Mutational analysis of a minibinder against a RelE/StbE family toxin

The target was a bacterial addiction module toxin of the RelE/StbE family, possibly represented by a single domain. Its binding site comprised an N-terminal strand and a helical surface where hydrophobic side chains lay among charged ones.

Target sequence: MVKINWTPQSKNDLIAIADFIAQNSVKYARIQVQRIRERVRQLATFPNSGRIVPELNIPRIREVILGNYRIIYITATDERIDILTIHHSAKLLDI

Starting sequence of the 75-residue binder: SDEQQRLDEKFFDELLEVLGQREIFKADPNLSSAELNEIKAGVQEVLAKATHPVHAPLRAFTRRLIGDVEARLAQ

Backbone model:
């Protein structure tokens, strides 16, 4: 199993997402944070299960989709992935 | 890196705890002063433990709940 590293940017994105959802439903914000956490945990077992980000076409930079969110990560080493950002799918990806 | 993983798990546990307290706060506009002070105390404990510099966004998020609780106590 590979190790998961949450970058500072990904933590900032998660707080912004939680804050945004909580304006209308704090319960849903909590549910979504837990769903994101659980989806990322699955990457420890299957680090290449995400697709290559089509906007970038860089083989090590991959994404998994959860609802309207793209969880973008890099297979940083054979033993570690880094969660780079969590992006709302309706917005243009600007990396 | 085992330390980084423990830090990340703590970030999630603390974020979910603060969201749980925010949910309690928003669900009932008529909480007593005793109940409001219990929420405040629990959230202040999270704030005291979340000292790592990369958790500054979590601290800011947590302080917003404390401020909201204090505003209602002042009513």
């Amino acid at each position: 199993m590979v190790k998961i590293n949450w970058t500072p940017q990904s933590k900032n994105d998660l707080i912004a997402i939680a804050d945004f959802i909580a304006q209308n439903s704090v319960k849903y914000a909590r549910i979504q944070v837990q769903r994101i956490r659980e989806r990322v945990r699955q990457l420890a077992t299957f680090p290449n299960s995400g697709r290559i980000v089509p906007e970038l076409n860089i083989p090590r930079i991959r994404e998994v989709i959860l609802g309207n969110y793209r969880i973008i990560y890099i297979t940083a080493t054979d033993e570690r992935i880094d969660i780079l950002t969590i992006h709302h799918s309706a917005k243009l990806l600007d990396i | 890196s085992d330390e980084q993983q423990r830090l990340d798990e703590k970030f999630f546990d603390e974020l979910l705890e603060v969201l749980g307290q925010r949910e309690i706060f928003k669900a009932d506009p008529n909480l007593s002063s005793a109940e409001l002070n219990e929420i405040k105390a629990g959230v202040q404990e999270v704030l005291a433990k979340a000292t790592h510099p990369v958790h500054a966004p979590l601290r800011a998020f947590t302080r917003r709940l404390i401020g909201d609780v204090e505003a209602r106590l002042a009513q």

All structures and binding outcomes described here were computed by a predictive model, and none was measured experimentally.

The binder's first helix ran from target Lys3 and Trp6, across Leu14, Ile15 and Val33, to Val26. Its third helix lay against target Ile15 and Asp19. All mutations were in the binder, and each mutant was compared with the parent sequence, meaning the best design up to that point.

The first mutant combined p.Asp13Gln and p.Leu16Phe in the first helix, where Asp13 formed a salt bridge with target Arg37 and Leu16 rested on target Arg30 and Val33. The pair was predicted to be neutral and was not kept. Gln13 had no steady partner, while Phe16 retained the leucine's contacts and added target Gln34. Perhaps the salt bridge mattered little, or the added packing offset its loss.

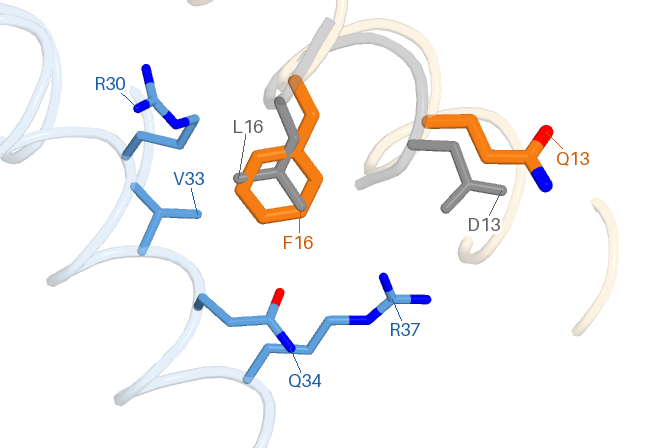
Binder p.Leu16Phe and p.Asp13Gln with target Arg30, Val33, Gln34 and Arg37; old side chains are gray, new ones orange and target residues blue. Dashes in these pictures mark polar contacts in a single prediction; the text goes by what most predictions agree on, which may be fewer bonds.

Next, p.Gln5Tyr replaced a first-helix residue touching target Lys3, and p.Pro57Val a third-helix residue touching target Ile15. The mutant ranked level with the parent sequence, which stayed in place. Tyr5 made no lasting contact, whereas Val57 reached target Asn12 as well as Ile15, so small changes may have cancelled.

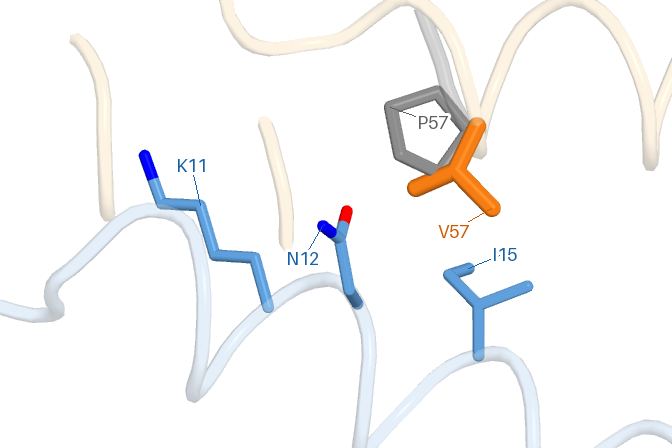
Binder p.Pro57Val with target Lys11, Asn12 and Ile15.

The mutations p.Phe11Glu, p.Asp13Trp and p.His55Tyr came together. First-helix Phe11 had covered target Lys11 and Ile15, Asp13 had paired with target Arg37, and the loop residue His55 had hydrogen-bonded to target Lys11. This mutant scored far below the parent sequence and could not be placed reliably on the target. A charge on a hydrophobic patch was a plausible cause, although no mutation was tested alone.

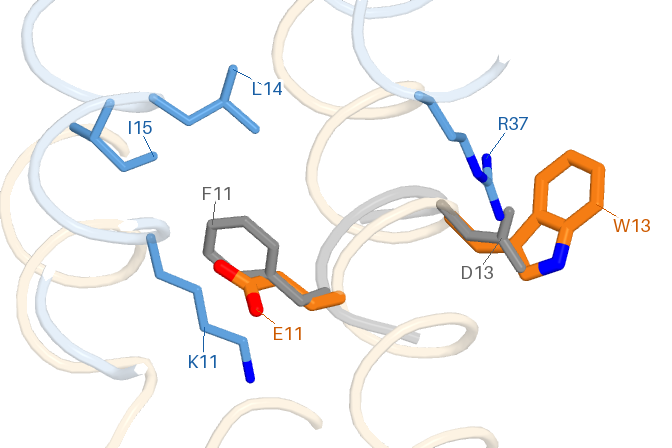
Binder p.Phe11Glu and p.Asp13Trp, laid onto the parent pose, with target Lys11, Leu14, Ile15 and Arg37.

With p.Phe12Leu and p.Phe61Tyr, both contacting helices were altered. Phe12 had sat among target Trp6, Leu14, Val33 and Arg37, and Phe61 against target Ile15 and Asp19. The combination was predicted to be beneficial and became the parent sequence. Leu12 touched only target Trp6 and Arg37, and Tyr61 kept the old ring's partners. Binder Leu16 gained target Gln34 and binder Leu19 gained target Ala18, while His55 let go of target Lys11. The smaller leucine may have let the first helix settle differently, but the tyrosine could equally have contributed.

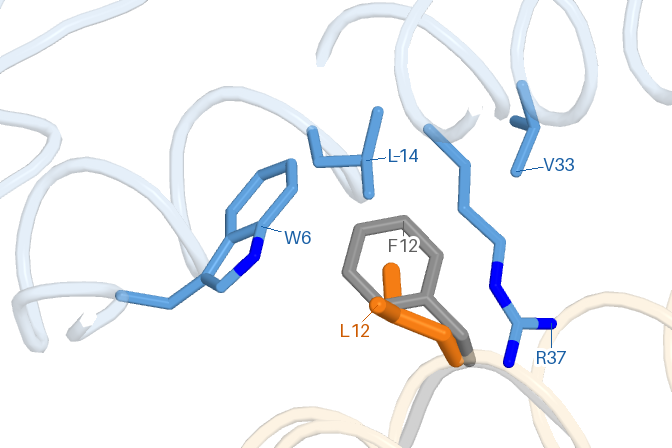
Binder p.Phe12Leu with target Trp6, Leu14, Val33 and Arg37.

The following mutant carried p.Ala50Thr, at a loop position without steady target contact, and p.Pro57Gly, where the proline now leaned on target Asn12. It ranked higher, and both mutations were carried forward. Thr50 remained unengaged, and Gly57 only grazed target Asn12 and Ile15. Elsewhere, binder Arg22 gained a salt bridge with target Asp19, and binder Asp8 and Val54 gained packing against target Lys11 and Pro8, respectively, although binder Leu15 lost target Ile15. Any benefit was probably indirect, perhaps from a freer backbone near the start of the third helix.

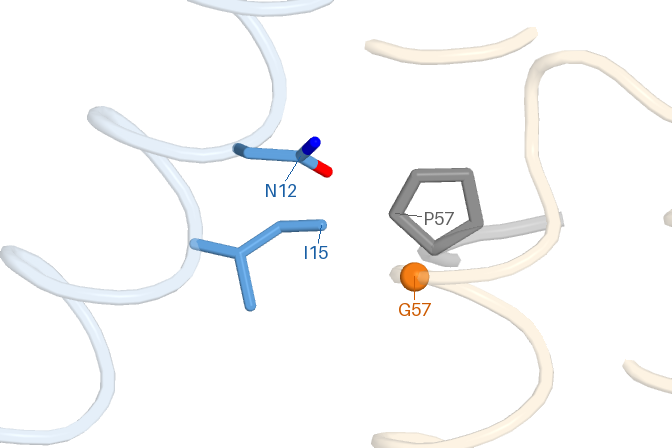
Binder p.Pro57Gly with target Asn12 and Ile15.

Charged positions in the first helix were changed by p.Asp8Leu, p.Asp13Leu and p.Arg22Lys. Asp8 had hydrogen-bonded to the backbone of target Trp6 and paired with target Lys11, while Asp13 and Arg22 had bridged to target Arg37 and Asp19, respectively. The set was predicted to be strongly deleterious. The binder shifted and these polar contacts disappeared, leaving Leu8 on target Trp6, Leu13 brushing target Arg37, and Lys22 on target Ala22 and Val26. Since an earlier mutant had tolerated losing Asp13, suspicion fell more on position 8, where a leucine side chain could not accept a hydrogen bond, though position 22 was not excluded.

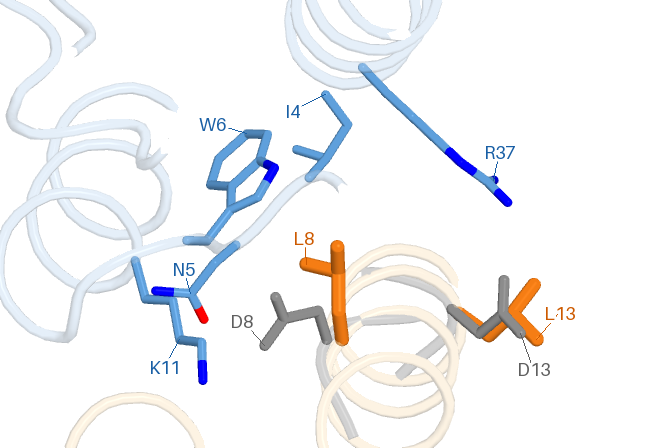
Binder p.Asp8Leu and p.Asp13Leu with target Ile4, Asn5, Trp6, Lys11 and Arg37.

Another mutant joined p.Gln5Tyr to p.Asp8Leu, replacing the glutamine beside target Lys3 and the aspartate that held target Trp6 and Lys11. It ranked far lower, with no dependable binding arrangement. Tyr5 had previously appeared in a neutral mutant, which again suggested that Asp8 anchored this end of the helix.

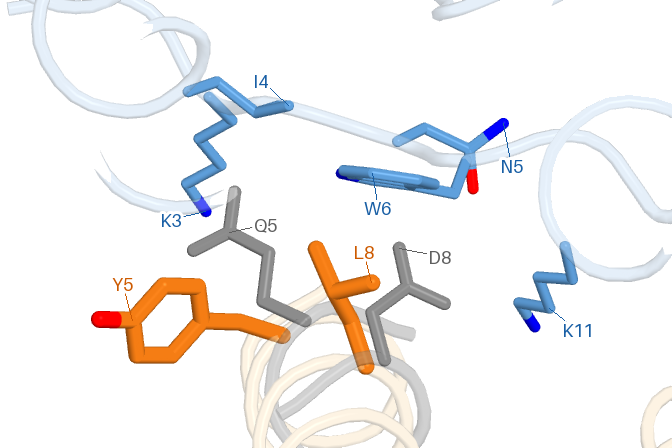
Binder p.Asp8Leu and p.Gln5Tyr with target Lys3, Ile4, Asn5, Trp6 and Lys11.

The mutations p.Phe11Lys, p.Leu15Phe and p.Arg22Asp lay along the first helix. Phe11 had contacted target Lys11 and Ile15, Leu15 target Leu14 and Val33, and Arg22 target Asp19, Ala22 and Val26. Together they scored far below the parent sequence. The complex was too uncertain for contacts to be assigned. Like charges may have been brought near target Lys11 and Asp19, and the ring at binder position 15 may have crowded the interface.

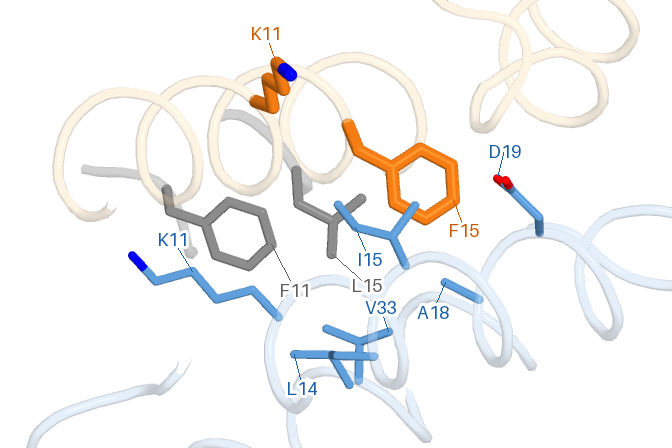
Binder p.Leu15Phe and p.Phe11Lys with target Lys11, Leu14, Ile15, Ala18, Asp19 and Val33.

Then came p.Leu16Glu, p.Arg22Trp and p.Tyr61Arg. Leu16 had lain against target Val33 and Gln34, Arg22 had paired with target Asp19, and Tyr61 had covered target Ile15 and Asp19. The predicted effect was severely deleterious, and no trustworthy pose emerged. Charges facing the nonpolar target Val33 and Ile15 were probably costly, although the bulky tryptophan could also have interfered.

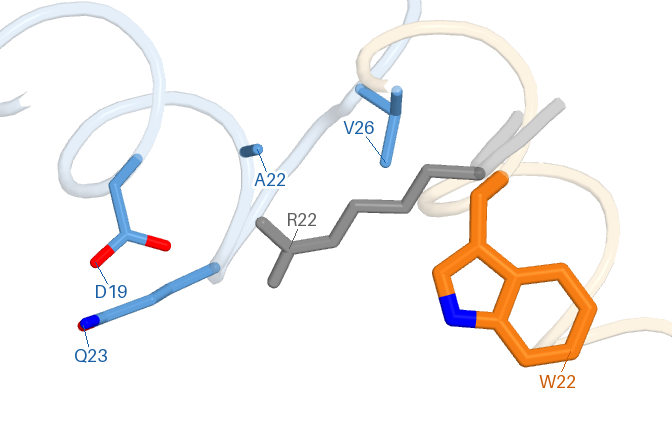
Binder p.Arg22Trp, laid onto the parent pose, with target Asp19, Ala22, Gln23 and Val26.

A further mutant combined p.Gly20Ser, p.His55Phe and p.Asp68Glu. First-helix Gly20 had skimmed target Arg30, His55 had by now regained its hydrogen bond to target Lys11, and third-helix Asp68 had no steady partner. The mutant scored above the parent sequence and replaced it. Ser20 still only skimmed target Arg30, and neither Phe55 nor Glu68 engaged the target consistently. Binder Leu19 gained target Ala29 and Val33, while the contacts acquired earlier by binder Asp8, Arg22 and Val54 were lost. The mutated residues' contacts did not explain the result; serine may have steadied the helix relative to glycine.

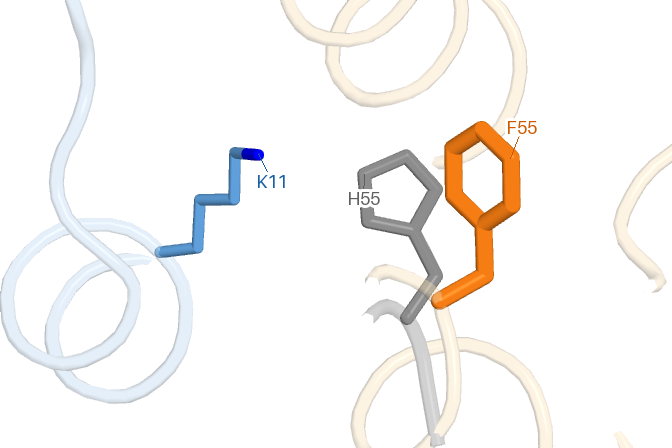
Binder p.His55Phe with target Lys11.

In the mutant with p.Leu12Trp, p.Asp13Thr and p.Tyr61Val, the outgoing leucine had touched target Trp6 and Arg37, the aspartate target Arg37, and the tyrosine target Ile15 and Asp19. It ranked lower. Trp12 additionally reached target Leu14 and Val33, but binder Leu15 lost those same partners. Thr13 lacked the salt bridge, and Val61 retained only target Ile15. The indole may simply have displaced its neighbor, leaving little to compensate for the losses elsewhere.

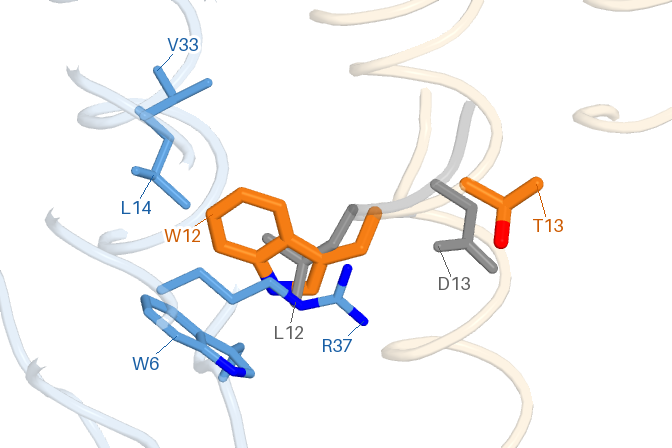
Binder p.Leu12Trp and p.Asp13Thr with target Trp6, Leu14, Val33 and Arg37.

Near the binder's N terminus, p.Gln4Arg and p.Gln5Glu replaced one glutamine in marginal contact with target Asn5 and another resting on target Lys3. The ranking was essentially unchanged, and neither was adopted. Arg4 packed against target Asn5, and Glu5 stayed on target Lys3 without forming a salt bridge, suggesting that the new charges added little at this edge.

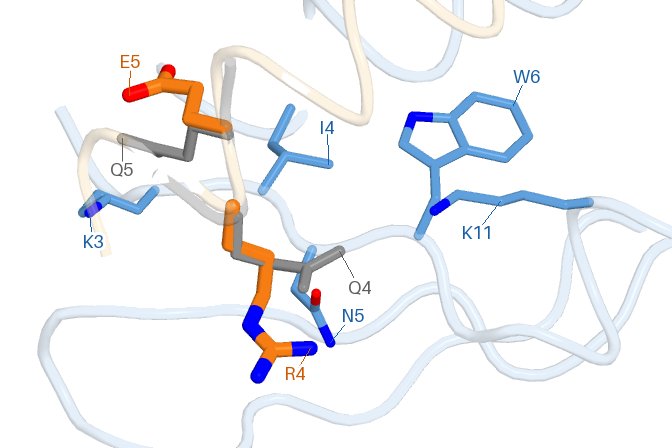
Binder p.Gln4Arg and p.Gln5Glu with target Lys3, Ile4, Asn5, Trp6 and Lys11.

The pair p.Phe11Asp and p.Leu58Gly replaced the ring lying over target Lys11 and Ile15 and a third-helix leucine that only grazed target Ile15. It was predicted to be strongly deleterious. Asp11 formed a salt bridge with target Lys11 but no longer covered target Ile15, with which Gly58 remained in marginal contact. The ion pair apparently could not substitute for hydrophobic packing, although glycine may also have destabilized the third helix.

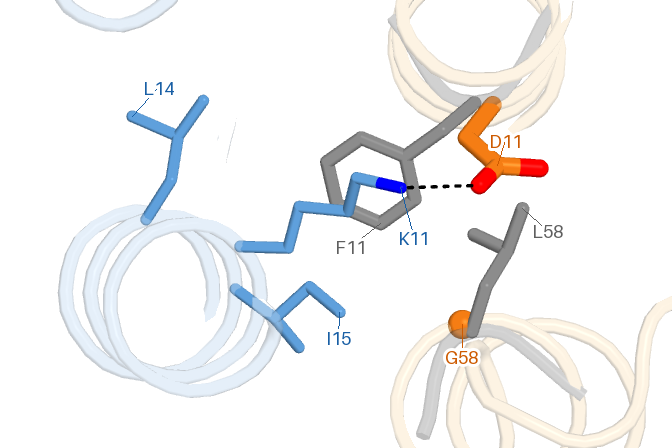
Binder p.Phe11Asp and p.Leu58Gly with target Lys11, Leu14 and Ile15.

The next set was p.Gln5Ile, p.Glu23Arg and p.Tyr61Gly. Gln5 had touched target Lys3, and Tyr61 target Ile15 and Asp19, while first-helix Glu23 had lain on target Val26 and Lys27 and paired with target Arg30. This mutant ranked much lower than the parent sequence. Ile5 kept its contact, but Arg23 lost the salt bridge and put a positive charge near target Lys27, and Gly61 had no steady partner. Repulsion and lost packing probably outweighed a new hydrogen bond from binder Ser20 to target Arg30.

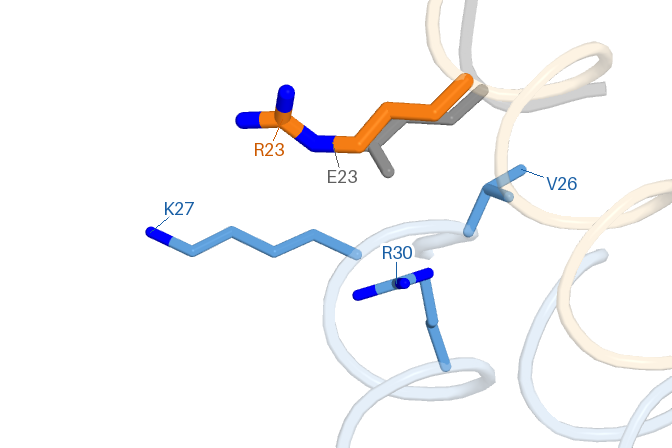
Binder p.Glu23Arg with target Val26, Lys27 and Arg30.

Another mutant carried p.Ser20Ala, p.Tyr61Phe and p.Arg64Lys. Ser20 had brushed target Arg30, Tyr61 had rested on target Ile15 and Asp19, and third-helix Arg64 had formed a salt bridge with target Asp19. The combination was predicted to be neutral, and the parent sequence was retained. Each new residue reproduced its predecessor's contacts, suggesting that the hydroxyl groups were dispensable and that either basic side chain could serve at position 64.

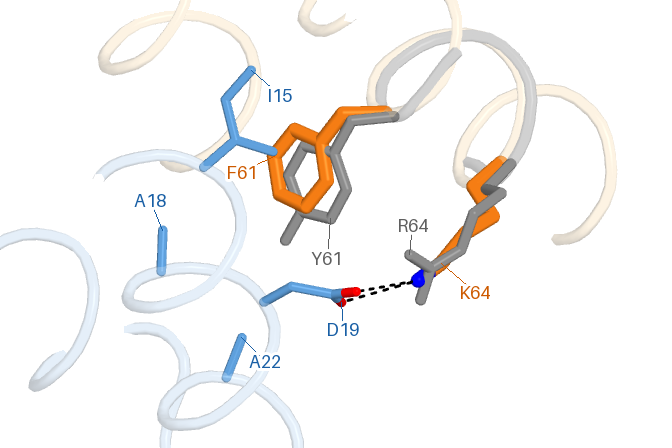
Binder p.Tyr61Phe and p.Arg64Lys with target Ile15, Ala18, Asp19 and Ala22.

With p.Gln5Phe and p.Asp13Trp, aromatic rings replaced the glutamine on target Lys3 and the aspartate paired with target Arg37. The mutant scored far below the parent sequence. Phe5 only skimmed target Ile4, and Trp13 found no lasting partner. Each original contact had been lost separately in a neutral mutant, so the size of the drop was not fully explained; the double loss or the poorly buried rings may have been responsible.

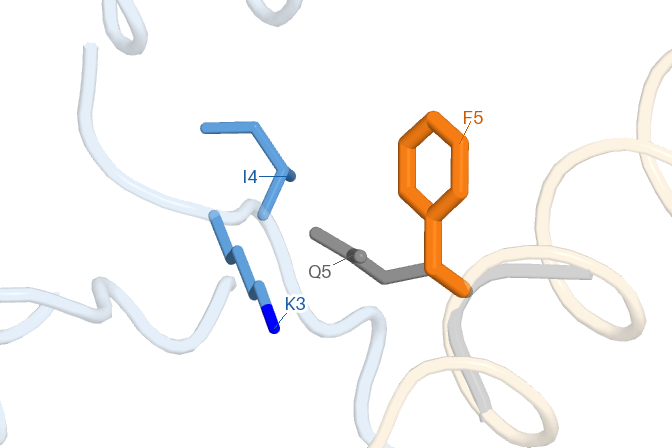
Binder p.Gln5Phe with target Lys3 and Ile4.

Tyrosines were introduced by p.Phe11Tyr and p.Leu58Tyr, where Phe11 had covered target Lys11 and Ile15 and Leu58 had lightly touched target Ile15. This mutant ranked far lower, and its position on the target was unresolved. A buried hydroxyl at position 11 or crowding at position 58 could have accounted for this, but the two effects could not be separated.

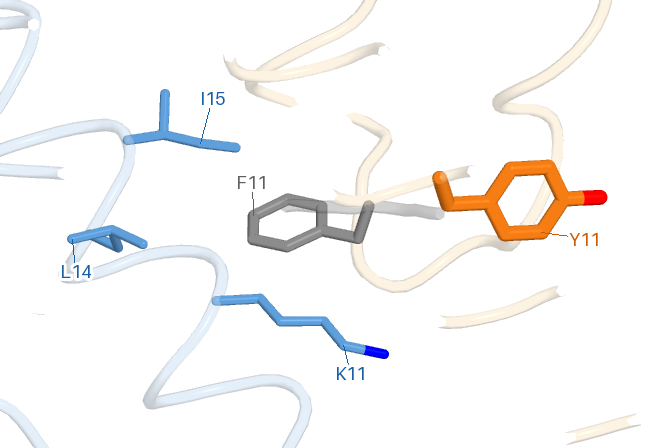
Binder p.Phe11Tyr, laid onto the parent pose, with target Lys11, Leu14 and Ile15.

The best design overall carried p.Phe12Leu, p.Gly20Ser, p.Ala50Thr, p.His55Phe, p.Pro57Gly, p.Phe61Tyr and p.Asp68Glu. It ranked far higher than the starting sequence, and its interface was predicted with confidence.

Final sequence: SDEQQRLDEKFLDELLEVLSQREIFKADPNLSSAELNEIKAGVQEVLAKTTHPVFAGLRAYTRRLIGEVEARLAQ

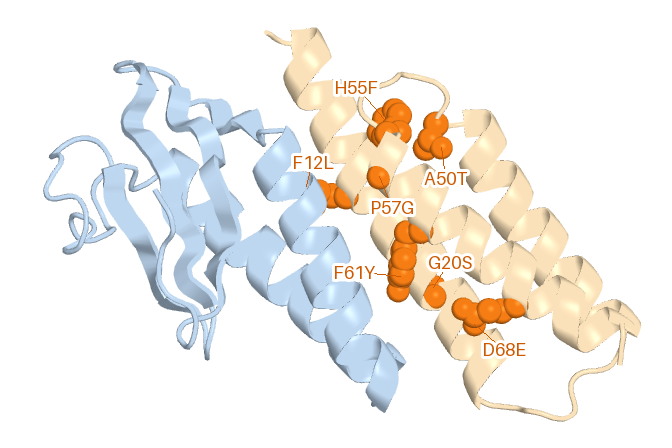
The final complex, with the target pale blue, the binder pale orange and side chains differing from the starting sequence as orange spheres.

Because mutations always came in groups, preferences at single positions remained inferences. The predictions favored a hydrophobic face on the binder's first helix, with Phe11 over target Lys11 and Ile15, and leucines at positions 12, 15, 16 and 19 along target Trp6, Leu14, Ala18 and Val33. Around it they favored acidic residues, chiefly Asp8 against target Lys11 and the Trp6 backbone, and Glu23 against target Arg30; binder Glu9 and Asp13 paired with target Arg37. On the third helix, tyrosine or phenylalanine suited position 61, and arginine or lysine suited position 64, opposite target Asp19. The predictions disfavored mutants that replaced Asp8 or Phe11, charged the hydrophobic face, placed tryptophan at position 13, reversed the charge at position 23 or removed the ring at position 61.